# A nanobody meets a YlxR domain-containing protein

We start with a nanobody modelled against a YlxR domain-containing protein from Mycobacteriales.

Target: MIQRETSASVPGRTDEPQGPVRTCVGCRRRELAAELLRVVAERDGNGDCVVTVDSAGNLPGRGAWLHLDQQCLDSAIRRRAFTRALRITGPPDTSAVVEFFVVELEDGKGRADPATEQVAKNMSTP

Starting nanobody: QVQLVESGGGLVQPGGSLRLSCAASGFNFRFSGMNWVRQPPGKGLEWVSAITLRGRRTYYADSVEGRFTIIRDNDKKMVYLQMTSLKTEDTAVYYCARVNPSLPNYYGSISDPEGQGTQVTVSS

Predicted structure:
Amino acid sequence: MIQRETSASVPGRTDEPQGPVRTCVGCRRRELAAELLRVVAERDGNGDCVVTVDSAGNLPGRGAWLHLDQQCLDSAIRRRAFTRALRITGPPDTSAVVEFFVVELEDGKGRADPATEQVAKNMSTP
Amino acid sequence: QVQLVESGGGLVQPGGSLRLSCAASGFNFRFSGMNWVRQPPGKGLEWVSAITLRGRRTYYADSVEGRFTIIRDNDKKMVYLQMTSLKTEDTAVYYCARVNPSLPNYYGSISDPEGQGTQVTVSS
Repeated sequence: MIQRETSASVPGRTDEPQGPVRTCVGCRRRELAAELLRVVAERDGNGDCVVTVDSAGNLPGRGAWLHLDQQCLDSAIRRRAFTRALRITGPPDTSAVVEFFVVELEDGKGRADPATEQVAKNMSTP
Repeated sequence: QVQLVESGGGLVQPGGSLRLSCAASGFNFRFSGMNWVRQPPGKGLEWVSAITLRGRRTYYADSVEGRFTIIRDNDKKMVYLQMTSLKTEDTAVYYCARVNPSLPNYYGSISDPEGQGTQVTVSS
């Protein structure tokens, strides 16, 4: 049986401990910024515009935010949302963001690391 | 302000074990891949291990694979390095560091240390 407070415990609205609200450029829903991946536009050594992942939220410039969700990334690319949100002229290179999503959303290629479970067994009191 | 605080180092004999801890604050830990890097005496930084945002993949330098295990706890904002079968060549100051996602092969690239590190000494 789940004891549930019917109502009153609504977590803080906007700007409570979790910070500002942003719109996902993929699905266009509003979300706490802490729950979204930030990206920025940067120039590479050849002057080409690259969409760069800003995991720390500290890179300078205009940001765009999206869920770490493949459908949101696909929609953002299809709709050219990064170009619009980051005010880019010309087509940006999104390969770094695409690779980031592959790495972060894919279950490990071949196998998971079983030692993760074993470390809890091997840890003595710190 | 970003803080990474390493702990758990010490003096251990060859073949021994240690667990290093890294407490993180001042950034969105859930959206940061994490590295362990180390600096052996008189040498530059060398990459040791990395872990993805959700811990689904882990990466190890050839010299530590099979002996070291990287773990993260996103609720506690902690990264750990479980070290076993320690060798004298594992002697170093160990740092955790944030992965730099701007690089094409960023799980394997050295990030600059942001904490003071923790000394591991493996000696008879």

All structures and binding effects here are predictions, and experiments might disagree. Numbering runs sequentially along each chain, without an antibody scheme.

The binder's F31 nestles among target E35, L36, L37 and L68, beside a salt bridge from binder R30 to target E35. Binder T52, L53 and Y107 meet the target helix carrying F100 and E104, while binder R56 and R57 reach the acidic loop beyond. Each design makes swaps in the current lead, the best binder so far.

## 1. F31->V, L53->N, T58->I

Binder F31 occupies the target's leucine patch, L53 rests against target F100 and E104, and T58 has no steady partner. This design is predicted to bind far worse. It finds no reliable placement, plausibly because two hydrophobic contacts are weakened together.

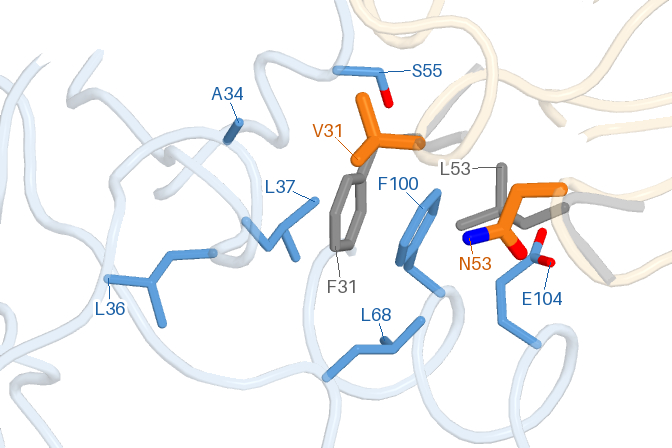
F31->V and L53->N are overlaid on the earlier pose, with old side chains gray, new ones orange, and target residues including L37 and F100 blue. Only one of the repeated predictions is pictured each time, with dashes for its possible hydrogen bonds; a bond that most other predictions lack is treated as absent in the text.

## 2. T52->Y

Binder T52 sits against target E104. Tyrosine here brings a large predicted loss. The binder's position becomes uncertain, suggesting that the ring is too bulky for this spot.

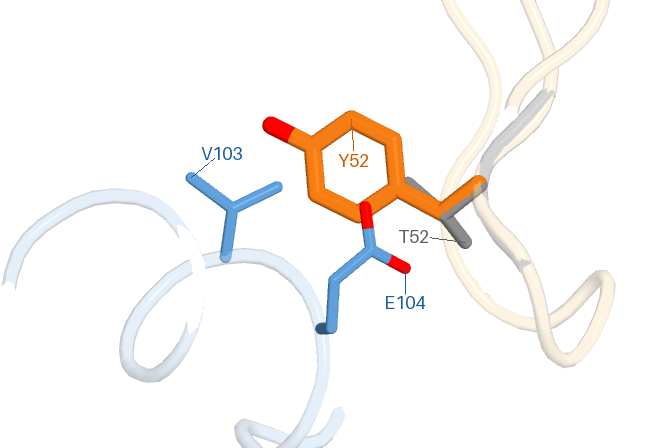
T52->Y is overlaid on the earlier pose beside target V103 and E104.

## 3. L53->E

Binder L53 touches target F100 and E104, with a backbone hydrogen bond to the latter. The swap is predicted to be severely damaging. No convincing complex emerges: glutamate probably sacrifices hydrophobic contact while repelling target E104.

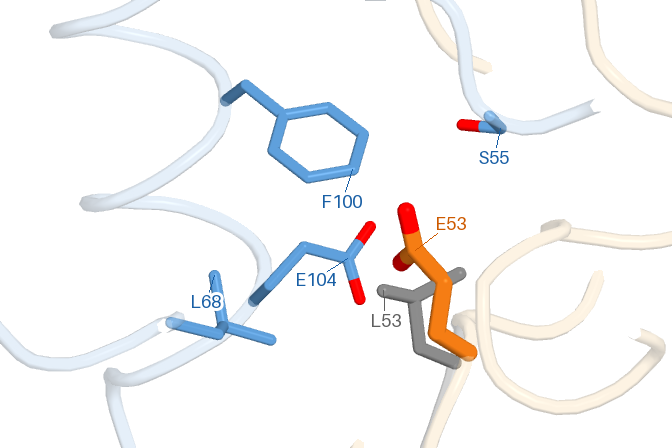
L53->E is overlaid on the earlier pose near target F100 and E104.

## 4. N100->D, G108->R

Neither binder residue holds a steady target contact. The pair ranks better and becomes the current lead. The new side chains also lack steady partners, though the pose shifts and binder R56 settles against target L105. Direct contacts do not explain the gain.

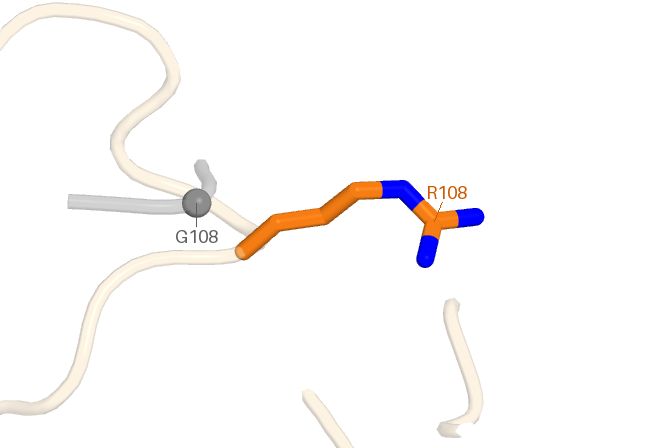
G108->R appears with no target residue close enough to draw.

## 5. L53->I, R54->K, Y107->T

Binder L53 meets target F100 and E104, R54 hydrogen-bonds to target L68's backbone, and Y107 touches target V103 and bonds to E104. These swaps are expected to hurt, so the lead stays.

Isoleucine keeps leucine's contacts, but lysine touches target L68 and L105 without the hydrogen bond, and threonine only grazes target T116. The binder shifts, breaking R30's salt bridge. Lost polar contacts are a likely cause.

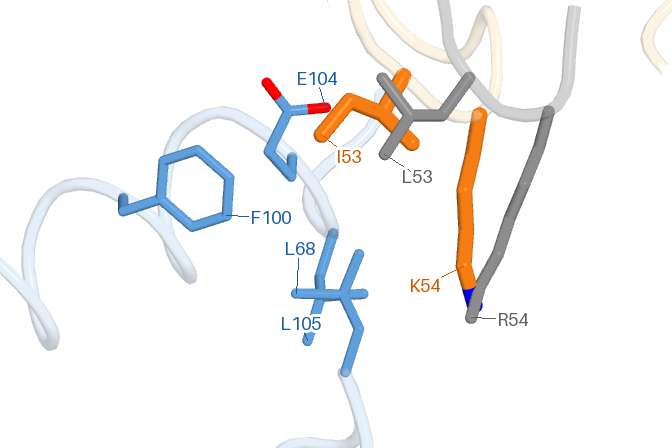
L53->I and R54->K appear with target L68, F100, E104 and L105.

## 6. R30->K, F31->L, L53->F

Binder R30 pairs with target E35, F31 fills the leucine patch, and L53 leans on the target helix. The design ranks far worse and cannot be placed with confidence. Each swap preserves charge or hydrophobicity, so shape probably matters at one or more of these positions.

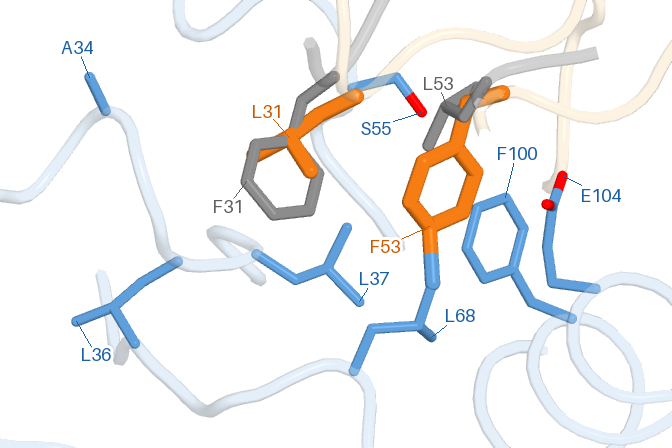
F31->L and L53->F appear with target L36, L37, L68, F100 and E104.

## 7. S32->M

Binder S32 just brushes target S55. Methionine is predicted to be advantageous, and we carry it forward. It makes no steady contact itself, but binder R54 now reaches target L105 and binder S102 reaches target V53, while some other contacts lapse. The benefit may come through this repositioning.

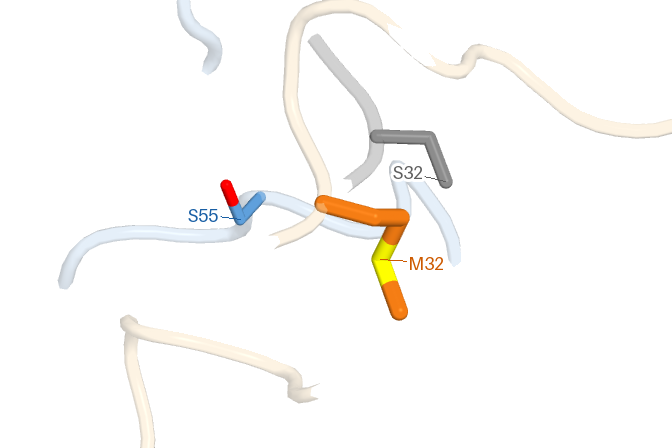
S32->M is shown beside target S55.

## 8. R30->Y, R56->N, D100->K

Binder R30 and R56 form salt bridges with target E35 and D107 respectively, while D100 skims target S55 and A56. The result is a predicted loss. In the shifted pose, tyrosine and lysine lack steady partners, and asparagine bonds to target E106's backbone. Losing the bridges may contribute, though we cannot separate the swaps.

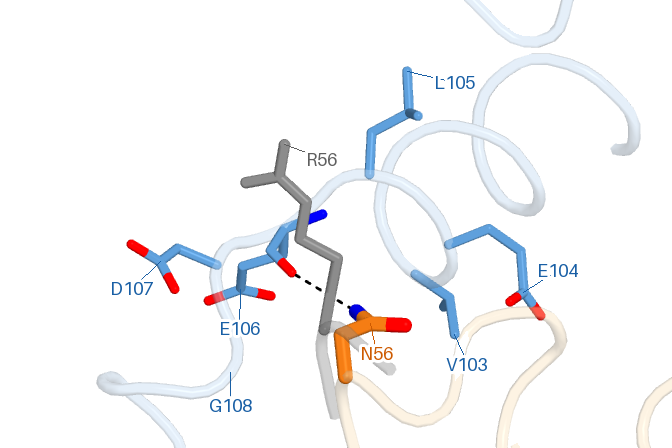
R56->N faces the target stretch from V103 to G108.

## 9. L53->N, P101->N, N105->R

Binder L53 now touches target L68, F100 and E104, P101 lies against target S55 and F100, and N105 grazes target D113. Predicted binding is far worse, with no dependable arrangement. Plausibly, two polar asparagines are poor company for the target's F100 ring.

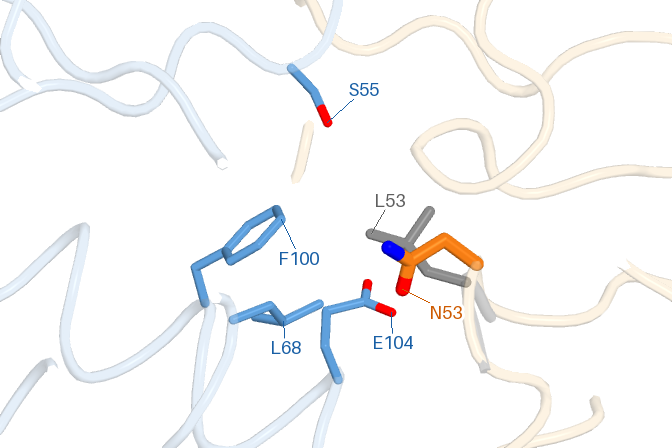
L53->N is overlaid on the earlier pose near target L68, F100 and E104.

## 10. D112->L

Binder D112 has no lasting target contact. Leucine ranks worse. It finds no partner either, but the pose moves and binder T52 leaves target E104. The effect seems indirect, and its origin is unclear.

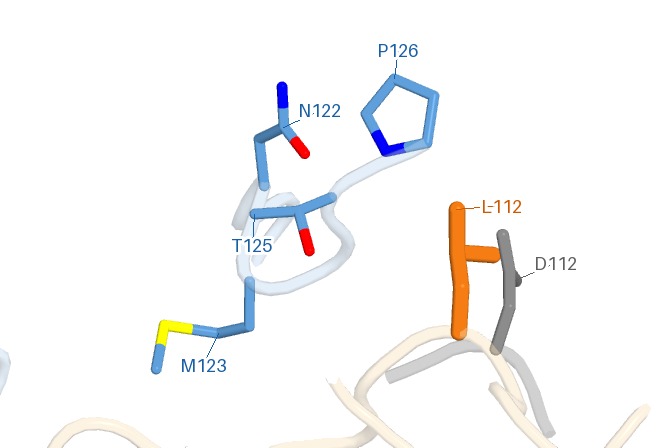
D112->L appears with target N122, M123, T125 and P126.

## 11. R30->H, R108->W, I110->T

Binder R30 bridges to target E35, while R108 and I110 have no steady partners. These swaps are expected to hurt badly. Histidine bonds to target A34's backbone, tryptophan meets target A112, and threonine stays unengaged. That apparently fails to offset the lost salt bridge and the contacts that binder R54, R57 and S102 surrender as the pose shifts.

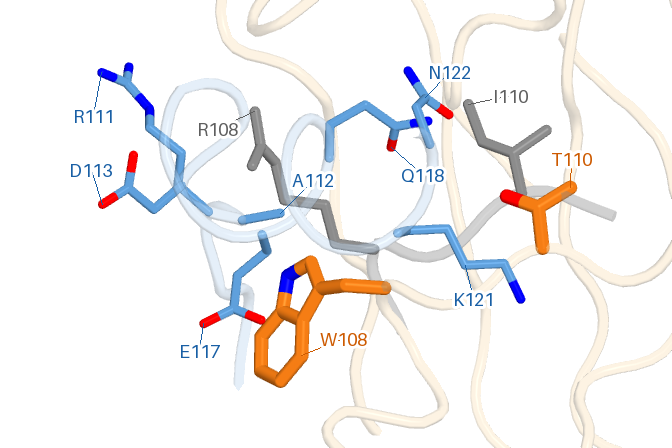
R108->W and I110->T appear with target residues including R111, A112 and D113.

## 12. R56->G, S102->A, L103->G

Binder R56 touches target L105, bridges to D107 and shares a backbone hydrogen bond with target G108. Binder S102 meets target V53, and L103 has no steady partner. This design is predicted to bind better and becomes the current lead.

Alanine contacts both target V53 and F100, binder G56 only brushes the acidic loop, and G103 remains unengaged. Binder R57 trades several contacts for closer packing with target E106. Alanine's nonpolar surface or glycine's flexibility could favor the shifted pose, but no swap is isolated.

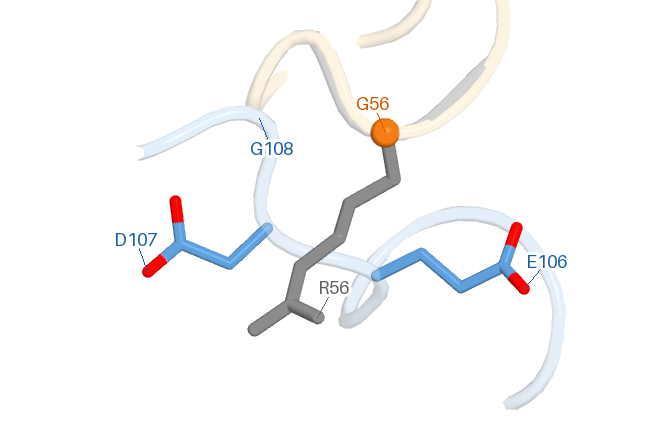
R56->G appears near target E106, D107 and G108, with the old binder overlaid on the new pose.

## 13. M32->S

Binder M32 now rests against target A56. Returning to serine is predicted to be damaging, so methionine stays. Serine holds no steady contact, and binder F31 loses its backbone hydrogen bond to target S55. Together with design 7, this suggests that methionine helps seat the binder.

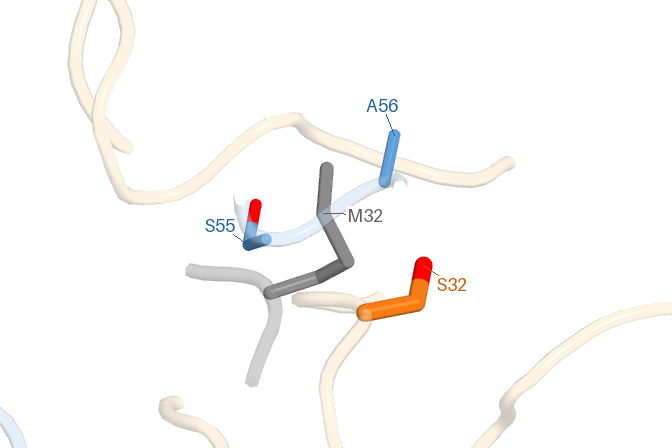
M32->S is shown beside target S55 and A56.

## 14. T52->S, D100->Y

Binder T52 lies against target E104, and D100 lightly touches target S55. We see a large predicted loss. Serine bonds to target D107, while tyrosine finds no steady partner. Binder Y106 gains a hydrogen bond to target E104, but A102 leaves target V53 and F100, probably a poor trade.

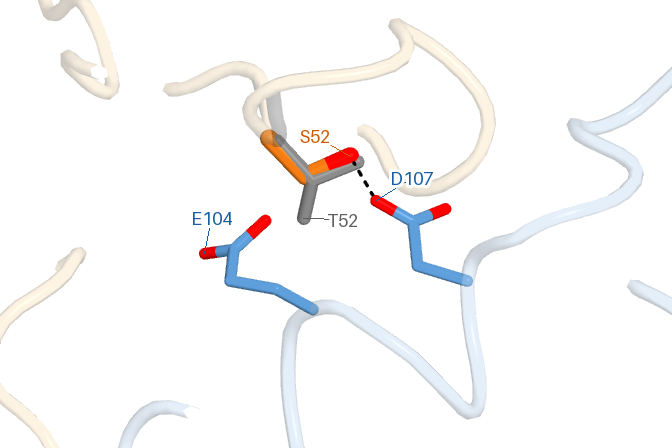
T52->S appears near target E104 and D107, with the old binder overlaid on the new pose.

## 15. L53->N, D100->Y, A102->I

Binder L53 contacts target F100 and E104, D100 skims target S55, and A102 meets target V53 and F100. The combination ranks far worse, leaving no trustworthy pose. Polarity at binder position 53 is a likely culprit, though added bulk at 100 or 102 may contribute.

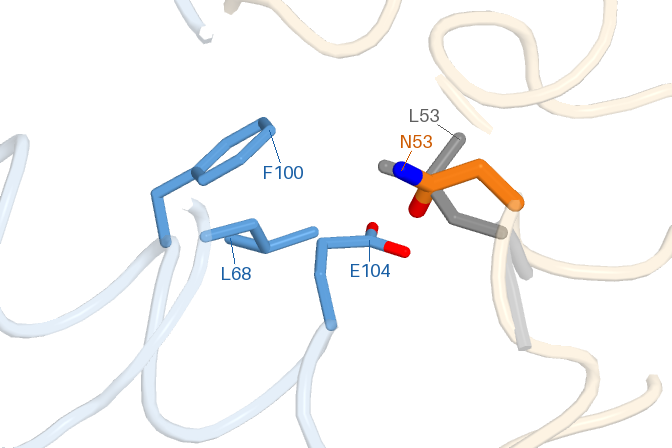
L53->N is overlaid on the earlier pose beside target L68, F100 and E104.

## What this target wants

Design 12 is the overall best, ranking far better than the start, with a confidently predicted interface. It carries S32->M, R56->G, N100->D, S102->A, L103->G and G108->R.

Final nanobody: QVQLVESGGGLVQPGGSLRLSCAASGFNFRFMGMNWVRQPPGKGLEWVSAITLRGGRTYYADSVEGRFTIIRDNDKKMVYLQMTSLKTEDTAVYYCARVDPAGPNYYRSISDPEGQGTQVTVSS

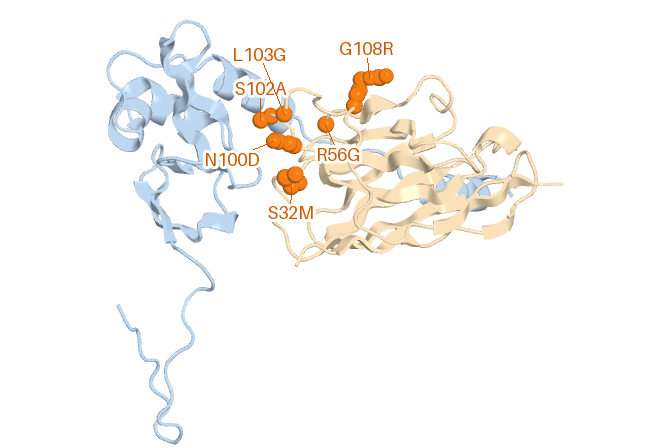
The final complex shows the target in pale blue and the binder in pale orange, with side chains changed from the start as orange spheres.

The predictions favor a hydrophobic center: an aromatic binder F31 in the target's leucine patch, L53 against target F100 and E104, and compact, nonpolar P101 and A102 beside target F100. They also favor a small threonine at binder position 52 and methionine over serine at 32.

Around that center, the favored design pairs binder R30 and R57 with target E35 and E106, and keeps hydrogen bonds from binder R54 to target L68 and from Y107 to target E104. Binder R56's salt bridge appears dispensable, at least alongside the accompanying swaps.

Single swaps argue against a bulky ring at binder position 52, negative charge at 53 and leucine at 112. Combined swaps warn, less specifically, against asparagine at 53, tyrosine at 100, shrinking F31 or replacing R30.